The starting design is a 125-residue nanobody directed at a VRR-NUC domain-containing protein from an uncultured Caudovirales phage. All structures and binding effects described here come from computation, not experiment.

Target sequence: MILERDIERYLVRRTIEHGGVAYKWVSPGRVGVADRIVLLPGGKVWFVELKTVKGRLSPWQKLFAAEMRRMGMNYIVLRSKEEVDQWFLDLTKT

Starting nanobody: QVQLQESGGGLVQAGGSLRLSCAASGRSISNYAMGWFRQAPGKEREFVAAISWSGVFTKYVDSVKGRFTISRDNSKNTVYLEMNSLKPEDTAVYYCGASFYGPGSARNPDDIDYWGQGTQVTVSS

The predicted pose of the binder on its target:
Amino acid sequence: MILERDIERYLVRRTIEHGGVAYKWVSPGRVGVADRIVLLPGGKVWFVELKTVKGRLSPWQKLFAAEMRRMGMNYIVLRSKEEVDQWFLDLTKT
Amino acid sequence: QVQLQESGGGLVQAGGSLRLSCAASGRSISNYAMGWFRQAPGKEREFVAAISWSGVFTKYVDSVKGRFTISRDNSKNTVYLEMNSLKPEDTAVYYCGASFYGPGSARNPDDIDYWGQGTQVTVSS
Repeated sequence: MILERDIERYLVRRTIEHGGVAYKWVSPGRVGVADRIVLLPGGKVWFVELKTVKGRLSPWQKLFAAEMRRMGMNYIVLRSKEEVDQWFLDLTKT
Repeated sequence: QVQLQESGGGLVQAGGSLRLSCAASGRSISNYAMGWFRQAPGKEREFVAAISWSGVFTKYVDSVKGRFTISRDNSKNTVYLEMNSLKPEDTAVYYCGASFYGPGSARNPDDIDYWGQGTQVTVSS
């Protein structure tokens, strides 16, 4: 069984390998923010939510995602180590 | 808001081919993972194929692997499903869907933000 924290640790490692940093963060007074802010070279900022394959976003997490969509911010839910790798490949394509 | 419009459905003989298109308007789909789903009468809507933002990664339900190809052209704001070697069991209404949450979520109907209206595909024996 792959735990959400295993995917999160993998994200942190792969981010470092790509020259970035994946900070854990909180927003006092606001629930549902993404698990990590991923900073990448070239001024790129991604809000990343980690879930297992069957994990569901809470209503508060969906509201946060909707705000990110409305503002044109970079946001993603990653559900496996394979998806982390796919995401980094997608990033290098553009 | 994103509006999705499928086209390219119809009646085809078993063994034949069809190409479905899903044209998006209102907003670019370049920030969305995209998926195709289908629904046969009396059944739940089922996942068929998904594609990442850049098109680098695709996923297919096992029953269509090797026969169907999902692709996208972000410059035309359009996603395609090329269906070859069609079988009667492929008969369904086909829907495209867009997910802001990413390609892993584009396989789950509950995580689709925008749905198309659907296009009928009928495969006769």

Numbering runs sequentially along each chain, without an antibody scheme. The binder's CDR2 lies against a target helix: Ser52 and Ser54 hydrogen-bond to the target's Asp90, Trp53 meets Ile76, Trp87 and Asp90, Ser54 and Val56 touch Lys93, and Phe57 covers Gln86 and Leu89.

In CDR3, Phe100 rests on the target's Met68, Arg69 and Tyr75, while Tyr101 contacts Leu57, Ala65, Tyr75 and Val77, pairing its backbone with the Val77 strand. The binder's Ser105 and Asp111 engage target Arg79. Its Asp113 forms a salt bridge with Arg69, which Tyr32 of CDR1 also touches.

## Variant 1

S28T, W53F and F57H together are predicted to be strongly advantageous and are carried forward. The smaller ring at binder position 53 keeps the target's Ile76 and Asp90, exchanges Trp87 for Trp46, and gains a backbone hydrogen bond to Asp90, suggesting a better fit. His57 gives up target Leu89 but hydrogen-bonds to the Gln86 backbone, and position 28 makes no lasting contact either way. The binder's Arg27 and Tyr114 now reach Arg69, while Asp111 loses its salt bridge. No replacement can be credited alone.

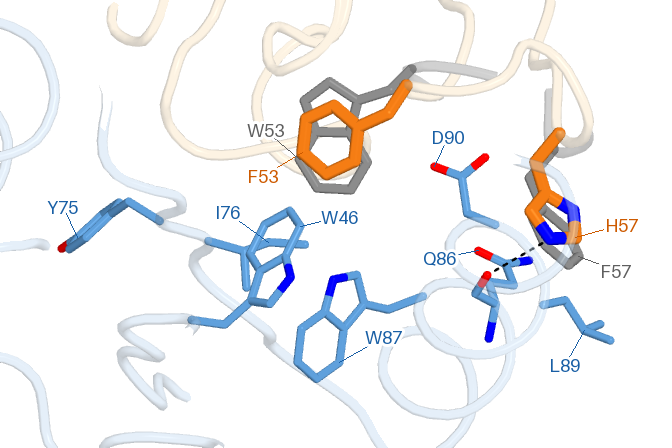
W53F and F57H near target Trp46, Ile76, Gln86 and Asp90, with old side chains gray, new ones orange and target residues blue. Here and below, any dashes link polar atoms that lie close in one sampled model; the text goes by what most predictions agree on, which may be fewer bonds.

## Variant 2

With R27S and F100Q, the modelled interface deteriorates sharply. The binder can no longer be placed reliably. Serine is probably too short for Arg27's hydrogen bonds to the target backbone at Arg69 and Arg70, and polar glutamine is a poor substitute for a ring against Met68 and Tyr75. Either loss could be responsible.

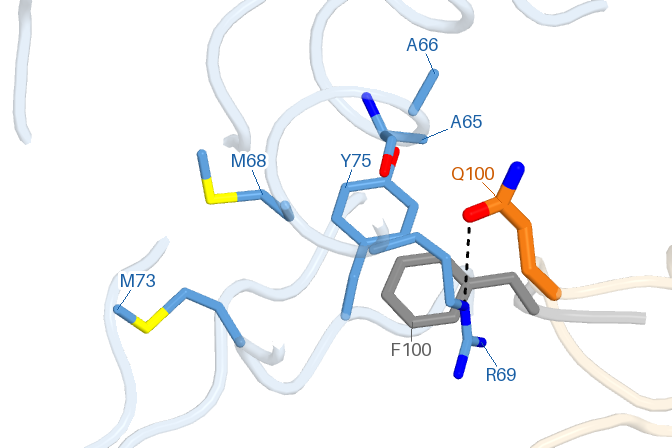
F100Q beside target Met68, Arg69 and Tyr75.

## Variant 3

N31G with Y101L is more likely to bind, by the model, and becomes the best design so far. Gly31 forfeits a hydrogen bond to the target's Met73 backbone. Leu101 lets go of Ala65 but keeps Leu57, Tyr75 and the backbone pairing with Val77, so an aliphatic side chain appears sufficient in this hydrophobic patch. The binder's Ser105 and Asp111 regain their bonds to Arg79, perhaps because CDR3 settles differently.

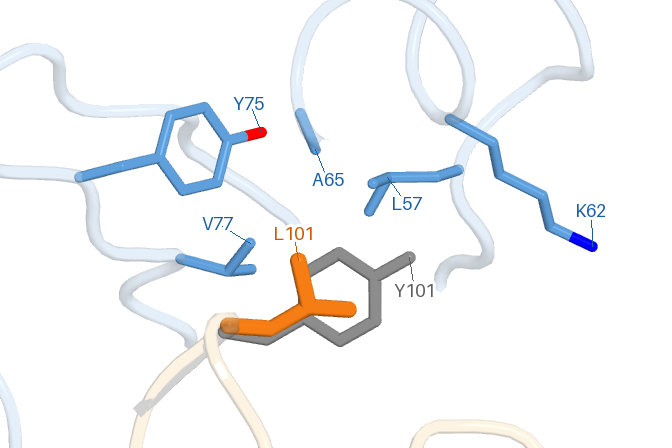
Y101L among target Leu57, Ala65, Tyr75 and Val77.

## Variant 4

F100N and D111P are predicted to be severely damaging. No dependable binding arrangement emerges. Asparagine again removes the ring from the target's Met68 and Tyr75, while proline cannot form the salt bridge to Arg79 and may distort CDR3. Variant 1 improved despite losing that bridge, so its loss alone is an unlikely explanation.

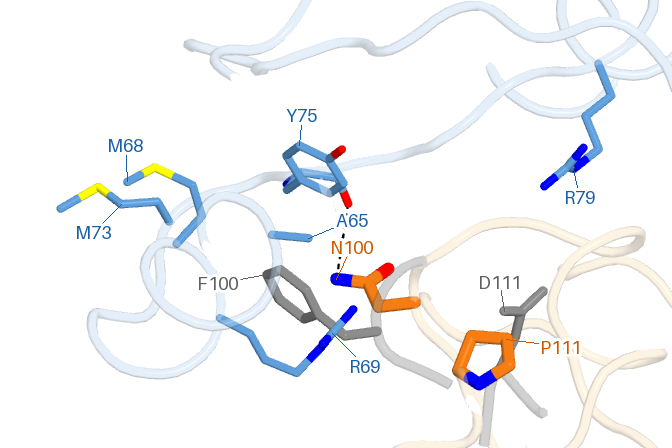
F100N and D111P with target Met68, Arg69, Tyr75 and Arg79.

## Variant 5

Y32N with P103V is much less likely to bind, by the model. Asn32 loses the tyrosine's contact with target Arg69, and Val103 loses the proline's faint touch on Ile76. The binder's Arg27 also releases the Arg69 backbone, and Phe53 moves from Ile76 toward Asp90 and Thr94. A loosened hold around Arg69 is a plausible cause.

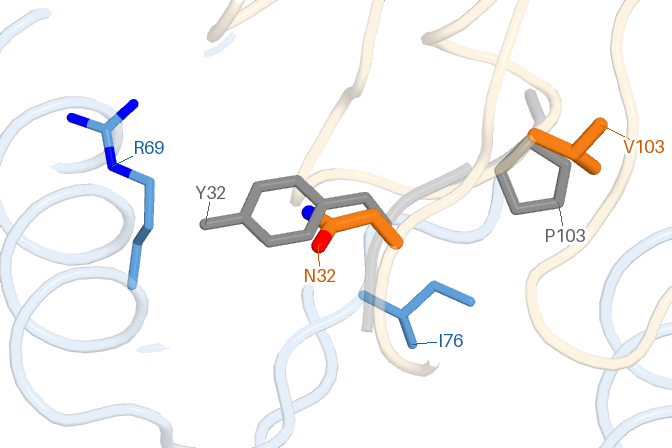
Y32N and P103V with target Arg69 and Ile76.

## Variant 6

The modelled interface deteriorates badly with F100Y and D113L. The complex is too uncertain to read contacts from. Leucine cannot replace the aspartate's salt bridge to target Arg69, and tyrosine brings a hydroxyl toward the largely nonpolar site at Met68 and Tyr75. Whether tyrosine alone would be acceptable remains open.

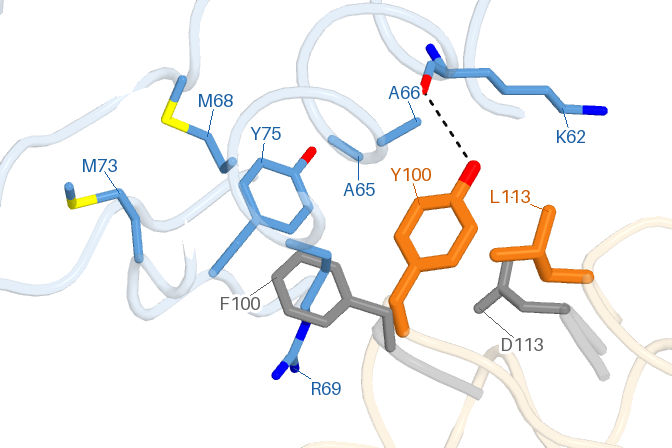
F100Y and D113L near target Met68, Arg69 and Tyr75.

## Variant 7

Combining H57F, L101W and R107P is predicted to be highly damaging. The binder's placement becomes uncertain. Tryptophan may be too bulky for the target's Leu57, Tyr75 and Val77, although tyrosine fitted there. Binder Arg107 has no persistent contact, but proline could bend its loop. Phe57 simply restores the starting residue.

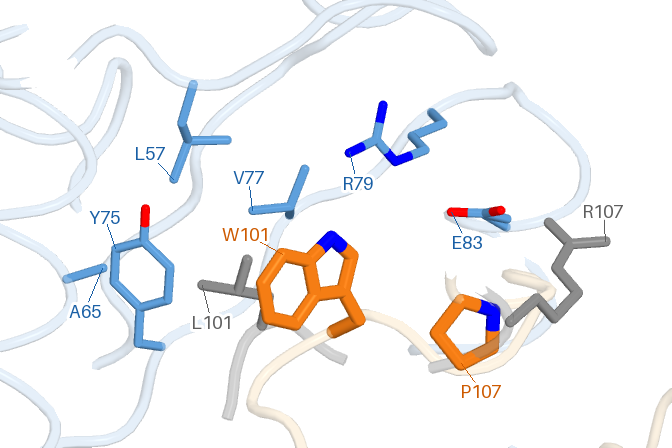
L101W and R107P laid onto the earlier design's pose, with target Leu57, Tyr75, Val77 and Arg79.

## Variant 8

With H57F and R107L the modelled interface improves, making this the best design so far. Phe57 gives up the histidine's hydrogen bond but lies across the target's Gln86, Leu89 and Asp90, a helix face that seems to suit a nonpolar ring. Leu107 stays off the target, and binder Tyr114 gains a hydrogen bond to Arg69. Since H57F also appears in variant 7, the trouble there probably involves L101W or R107P.

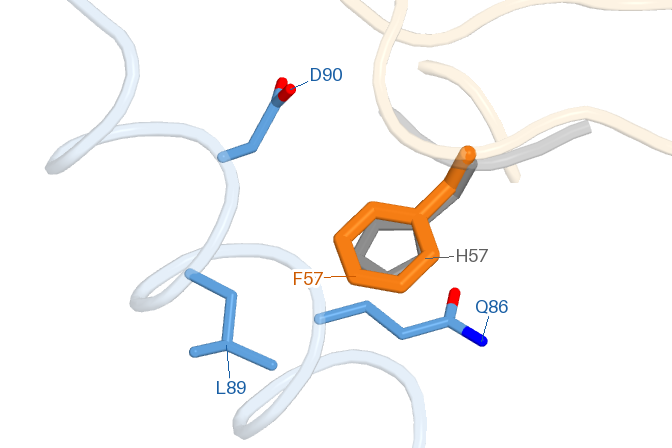
H57F against target Gln86, Leu89 and Asp90.

## Variant 9

V56L, F57H and D111T make the design far less likely to bind, by the model. It finds no convincing position on the target. The replacements enlarge the side chain next to target Lys93, put a more polar ring against Leu89, and remove a charge that by now only grazes Arg79. Their effects cannot be separated.

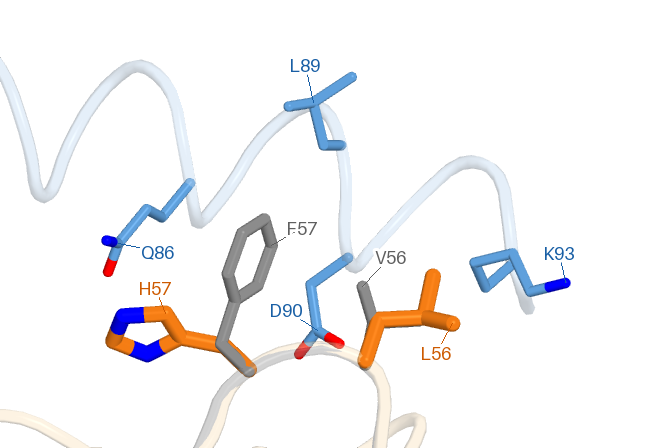
F57H and V56L laid onto the earlier design's pose, near target Gln86, Leu89, Asp90 and Lys93.

## Variant 10

S54K, F57R and G104A are predicted to do heavy damage. No reliable complex forms. Lysine removes the serine hydroxyl that bonds to target Asp90, and both new positive charges would sit near Lys93, where repulsion is possible. Alanine may also restrict CDR3 where Gly104 skims the target's Arg79 and Glu83.

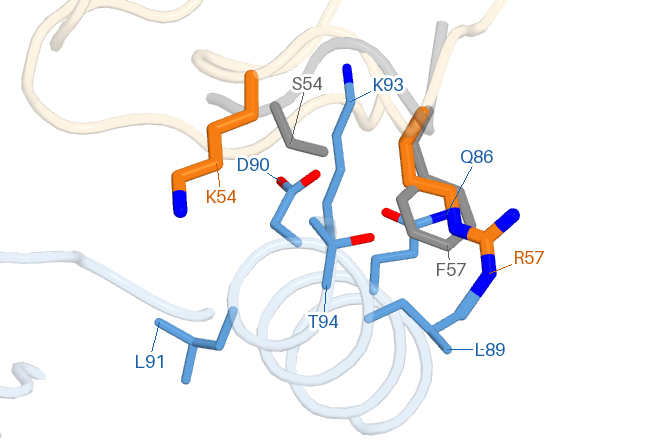
S54K and F57R along target Gln86, Leu89, Asp90 and Lys93.

## Variant 11

On reverting T28S and F53W, the modelled interface deteriorates greatly. Trp53 keeps target Ile76 and the backbone hydrogen bond to Asp90, but touches Trp87 in place of Trp46. Position 28 again makes no lasting contact. This points to phenylalanine as the better fit at 53, though an indirect role for Thr28 is not excluded.

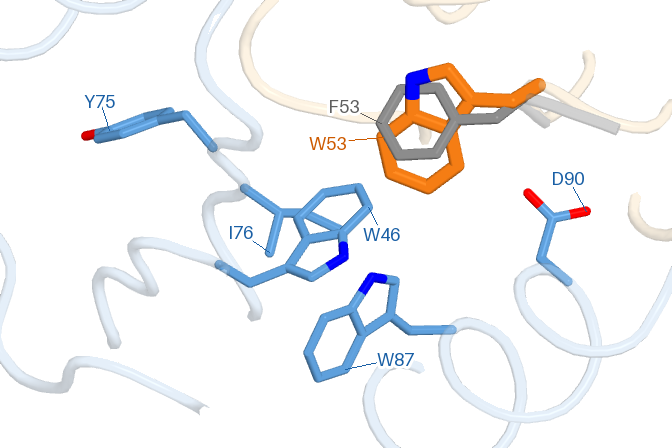
F53W among target Trp46, Ile76, Trp87 and Asp90.

## Variant 12

V56L, F57H and I112Y are predicted to be very damaging. The binding arrangement is unresolved. The CDR2 replacements, facing the target helix from Gln86 to Lys93, repeat those of variant 9. Binder Ile112 has no regular target contact, so any effect of tyrosine might come through the shape of CDR3.

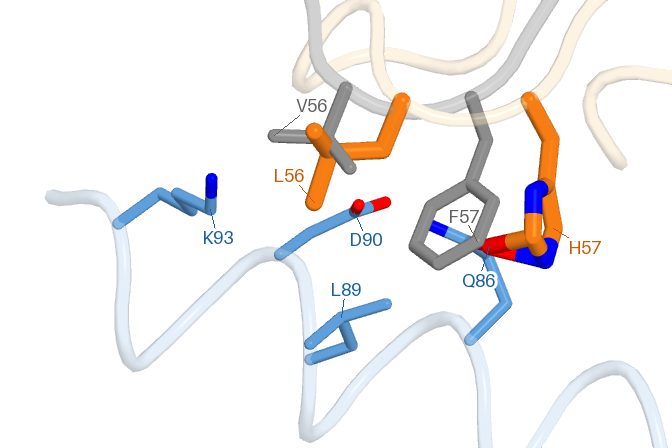
F57H and V56L beside target Gln86, Leu89, Asp90 and Lys93.

## Variant 13

F57H with I112Y is also much less likely to bind, by the model. Placement stays unreliable with Val56 intact, so V56L is not needed for the decline. Weaker nonpolar contact with target Leu89 could contribute, as could a disturbed CDR3.

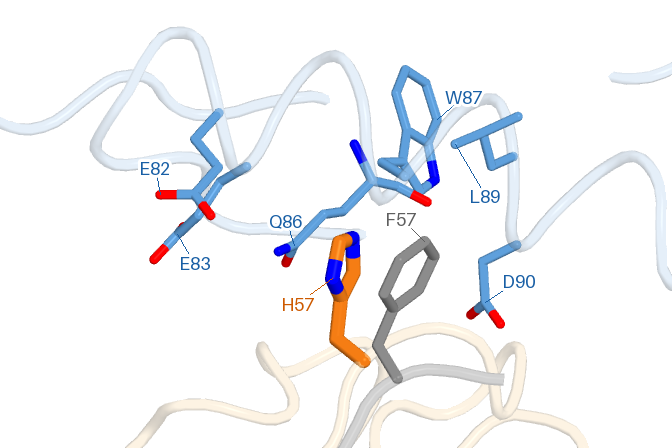
F57H laid onto the earlier design's pose, near target Gln86, Leu89 and Asp90.

## Variant 14

Pairing F57H with S99N makes the modelled interface deteriorate steeply. No trustworthy complex results. Binder Ser99 does not hold the target itself, but adjoins Phe100 and might help position it. Histidine at 57 is a recurring suspect, yet it served in earlier best designs and is never changed alone.

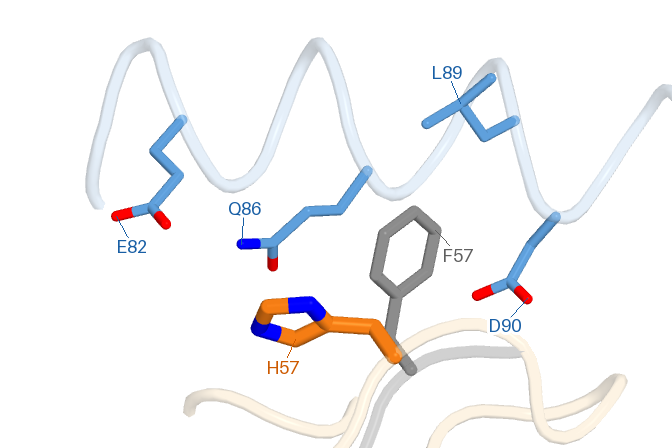
F57H with target Glu82, Gln86, Leu89 and Asp90.

## Variant 15

V56L, D111T and I112Y are predicted to be strongly damaging. The binder lacks a dependable position even with Phe57 retained. The old contacts, Val56 with target Lys93 and Asp111 marginally with Arg79, explain little. Altering adjacent CDR3 residues may upset the loop.

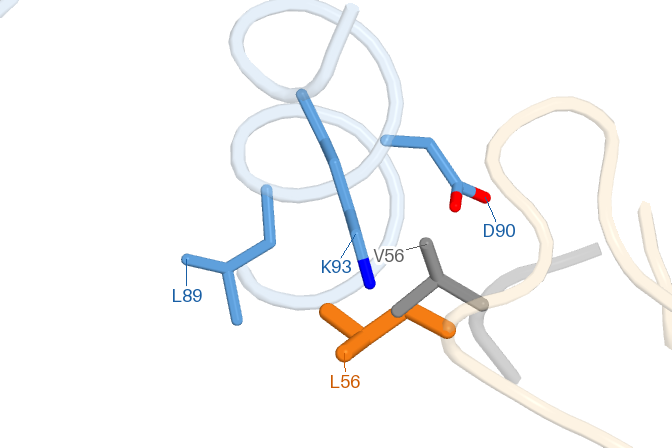
V56L near target Leu89, Asp90 and Lys93.

## Variant 16

By the model, G102V with Y114K is far less likely to bind. Its placement is again uncertain. Lysine replaces a tyrosine that hydrogen-bonds to and leans on target Arg69, bringing like charges together. Valine adds bulk where Gly102 just brushes Ile76, and could disturb the neighbouring backbone pairing with Val77.

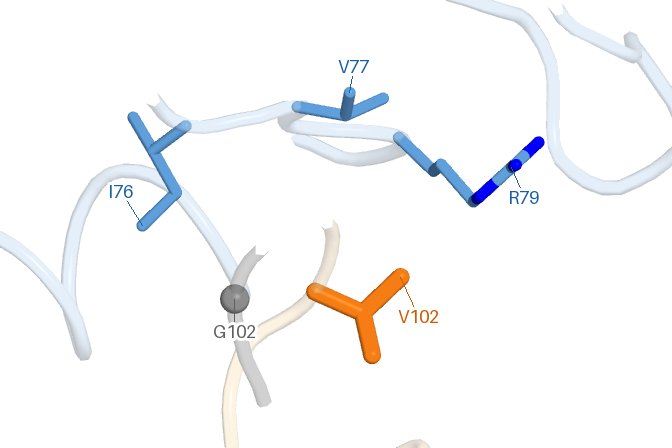
G102V beside target Ile76, Val77 and Arg79.

## Variant 17

V56L and P103L are predicted to be tolerated, with essentially no change, and are not carried forward. Leu56 keeps target Lys93 and adds Leu89, while Leu103 grazes Gln86 instead of Ile76. Binder Phe53 loses Ile76 and its backbone hydrogen bond but gains contact with Trp87, Asp90 and Thr94. These exchanges appear to balance, suggesting V56L alone does not explain the earlier declines.

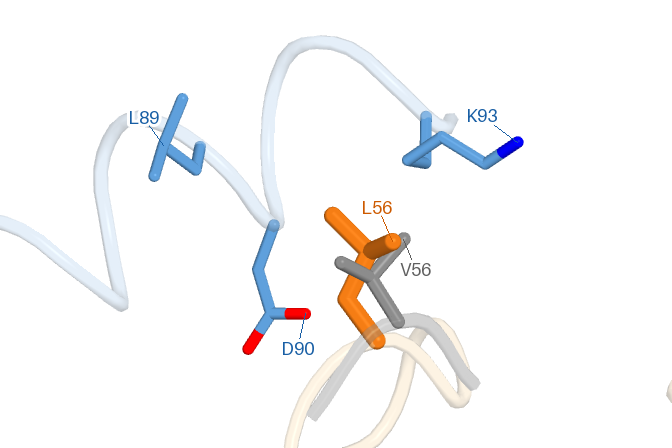
V56L against target Leu89, Asp90 and Lys93.

## Variant 18

With S52Y, F57Y and P103F, the modelled interface deteriorates markedly. Tyr52 spreads over the target's Ile76, Gln86, Trp87 and Asp90 but loses the serine's hydrogen bond to Asp90. Tyr57 bonds to Glu82 and keeps Gln86, leaving Leu89 and Asp90. Phe103 finds no lasting contact, and binder Leu101 loses target Leu57. The added bulk seems to displace more useful interactions.

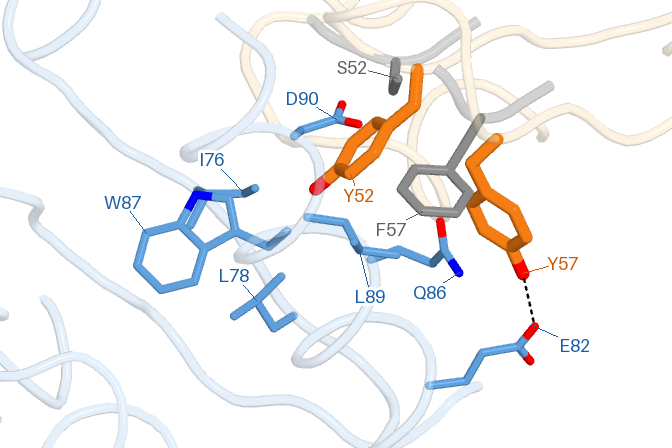
S52Y and F57Y with target Ile76, Glu82, Gln86, Trp87 and Asp90.

## Variant 19

F53W with F57Y is predicted to be severely damaging. Trp53 again trades target Trp46 for Trp87, this time also losing the backbone hydrogen bond to Asp90, and Tyr57 retains only Gln86. Farther away, binder Arg27 releases the Arg70 backbone and Tyr114 leaves Arg69, suggesting that larger CDR2 rings shift the whole nanobody.

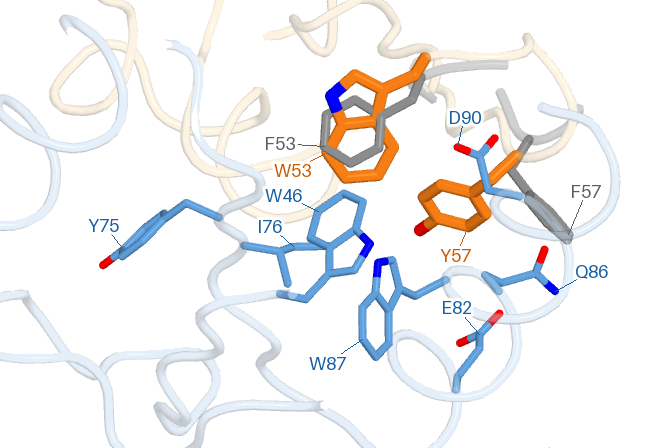
F53W and F57Y near target Trp46, Ile76, Gln86, Trp87 and Asp90.

## The resulting design

Variant 8 is the best overall, with a confidently modelled interface and a far better predicted prospect of binding than the start. It carries S28T, N31G, W53F, Y101L and R107L, with position 57 back at phenylalanine.

Final sequence: QVQLQESGGGLVQAGGSLRLSCAASGRTISGYAMGWFRQAPGKEREFVAAISFSGVFTKYVDSVKGRFTISRDNSKNTVYLEMNSLKPEDTAVYYCGASFLGPGSALNPDDIDYWGQGTQVTVSS

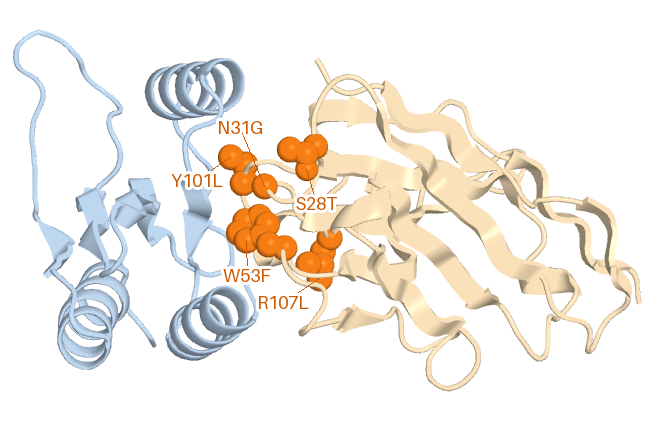
The final complex, with the target pale blue, the binder pale orange and side chains that differ from the start as orange spheres.

The predictions favor small hydrogen-bonding side chains at binder positions 52 and 54, facing target Asp90, with phenylalanine at 53 against Trp46 and Ile76 and at 57 against Gln86 and Leu89. Valine or leucine can sit at 56 beside Lys93. In CDR3 they favor Phe100 over the target's Met68 and Tyr75, and a medium-sized hydrophobic residue such as Leu101, its backbone paired with Val77. Target Arg69 is best surrounded by the binder's acidic Asp113 and aromatic Tyr32 and Tyr114, with Arg27 reaching the nearby backbone.

They disfavor larger rings at 52, 53 and 57, tryptophan at 101, polar side chains at 100, positive charges at 54, 57 and 114, and changes at 111 and 112 despite little direct contact. Every variant combines replacements, so these are preferences inferred from combinations, and whether any design really binds remains unknown.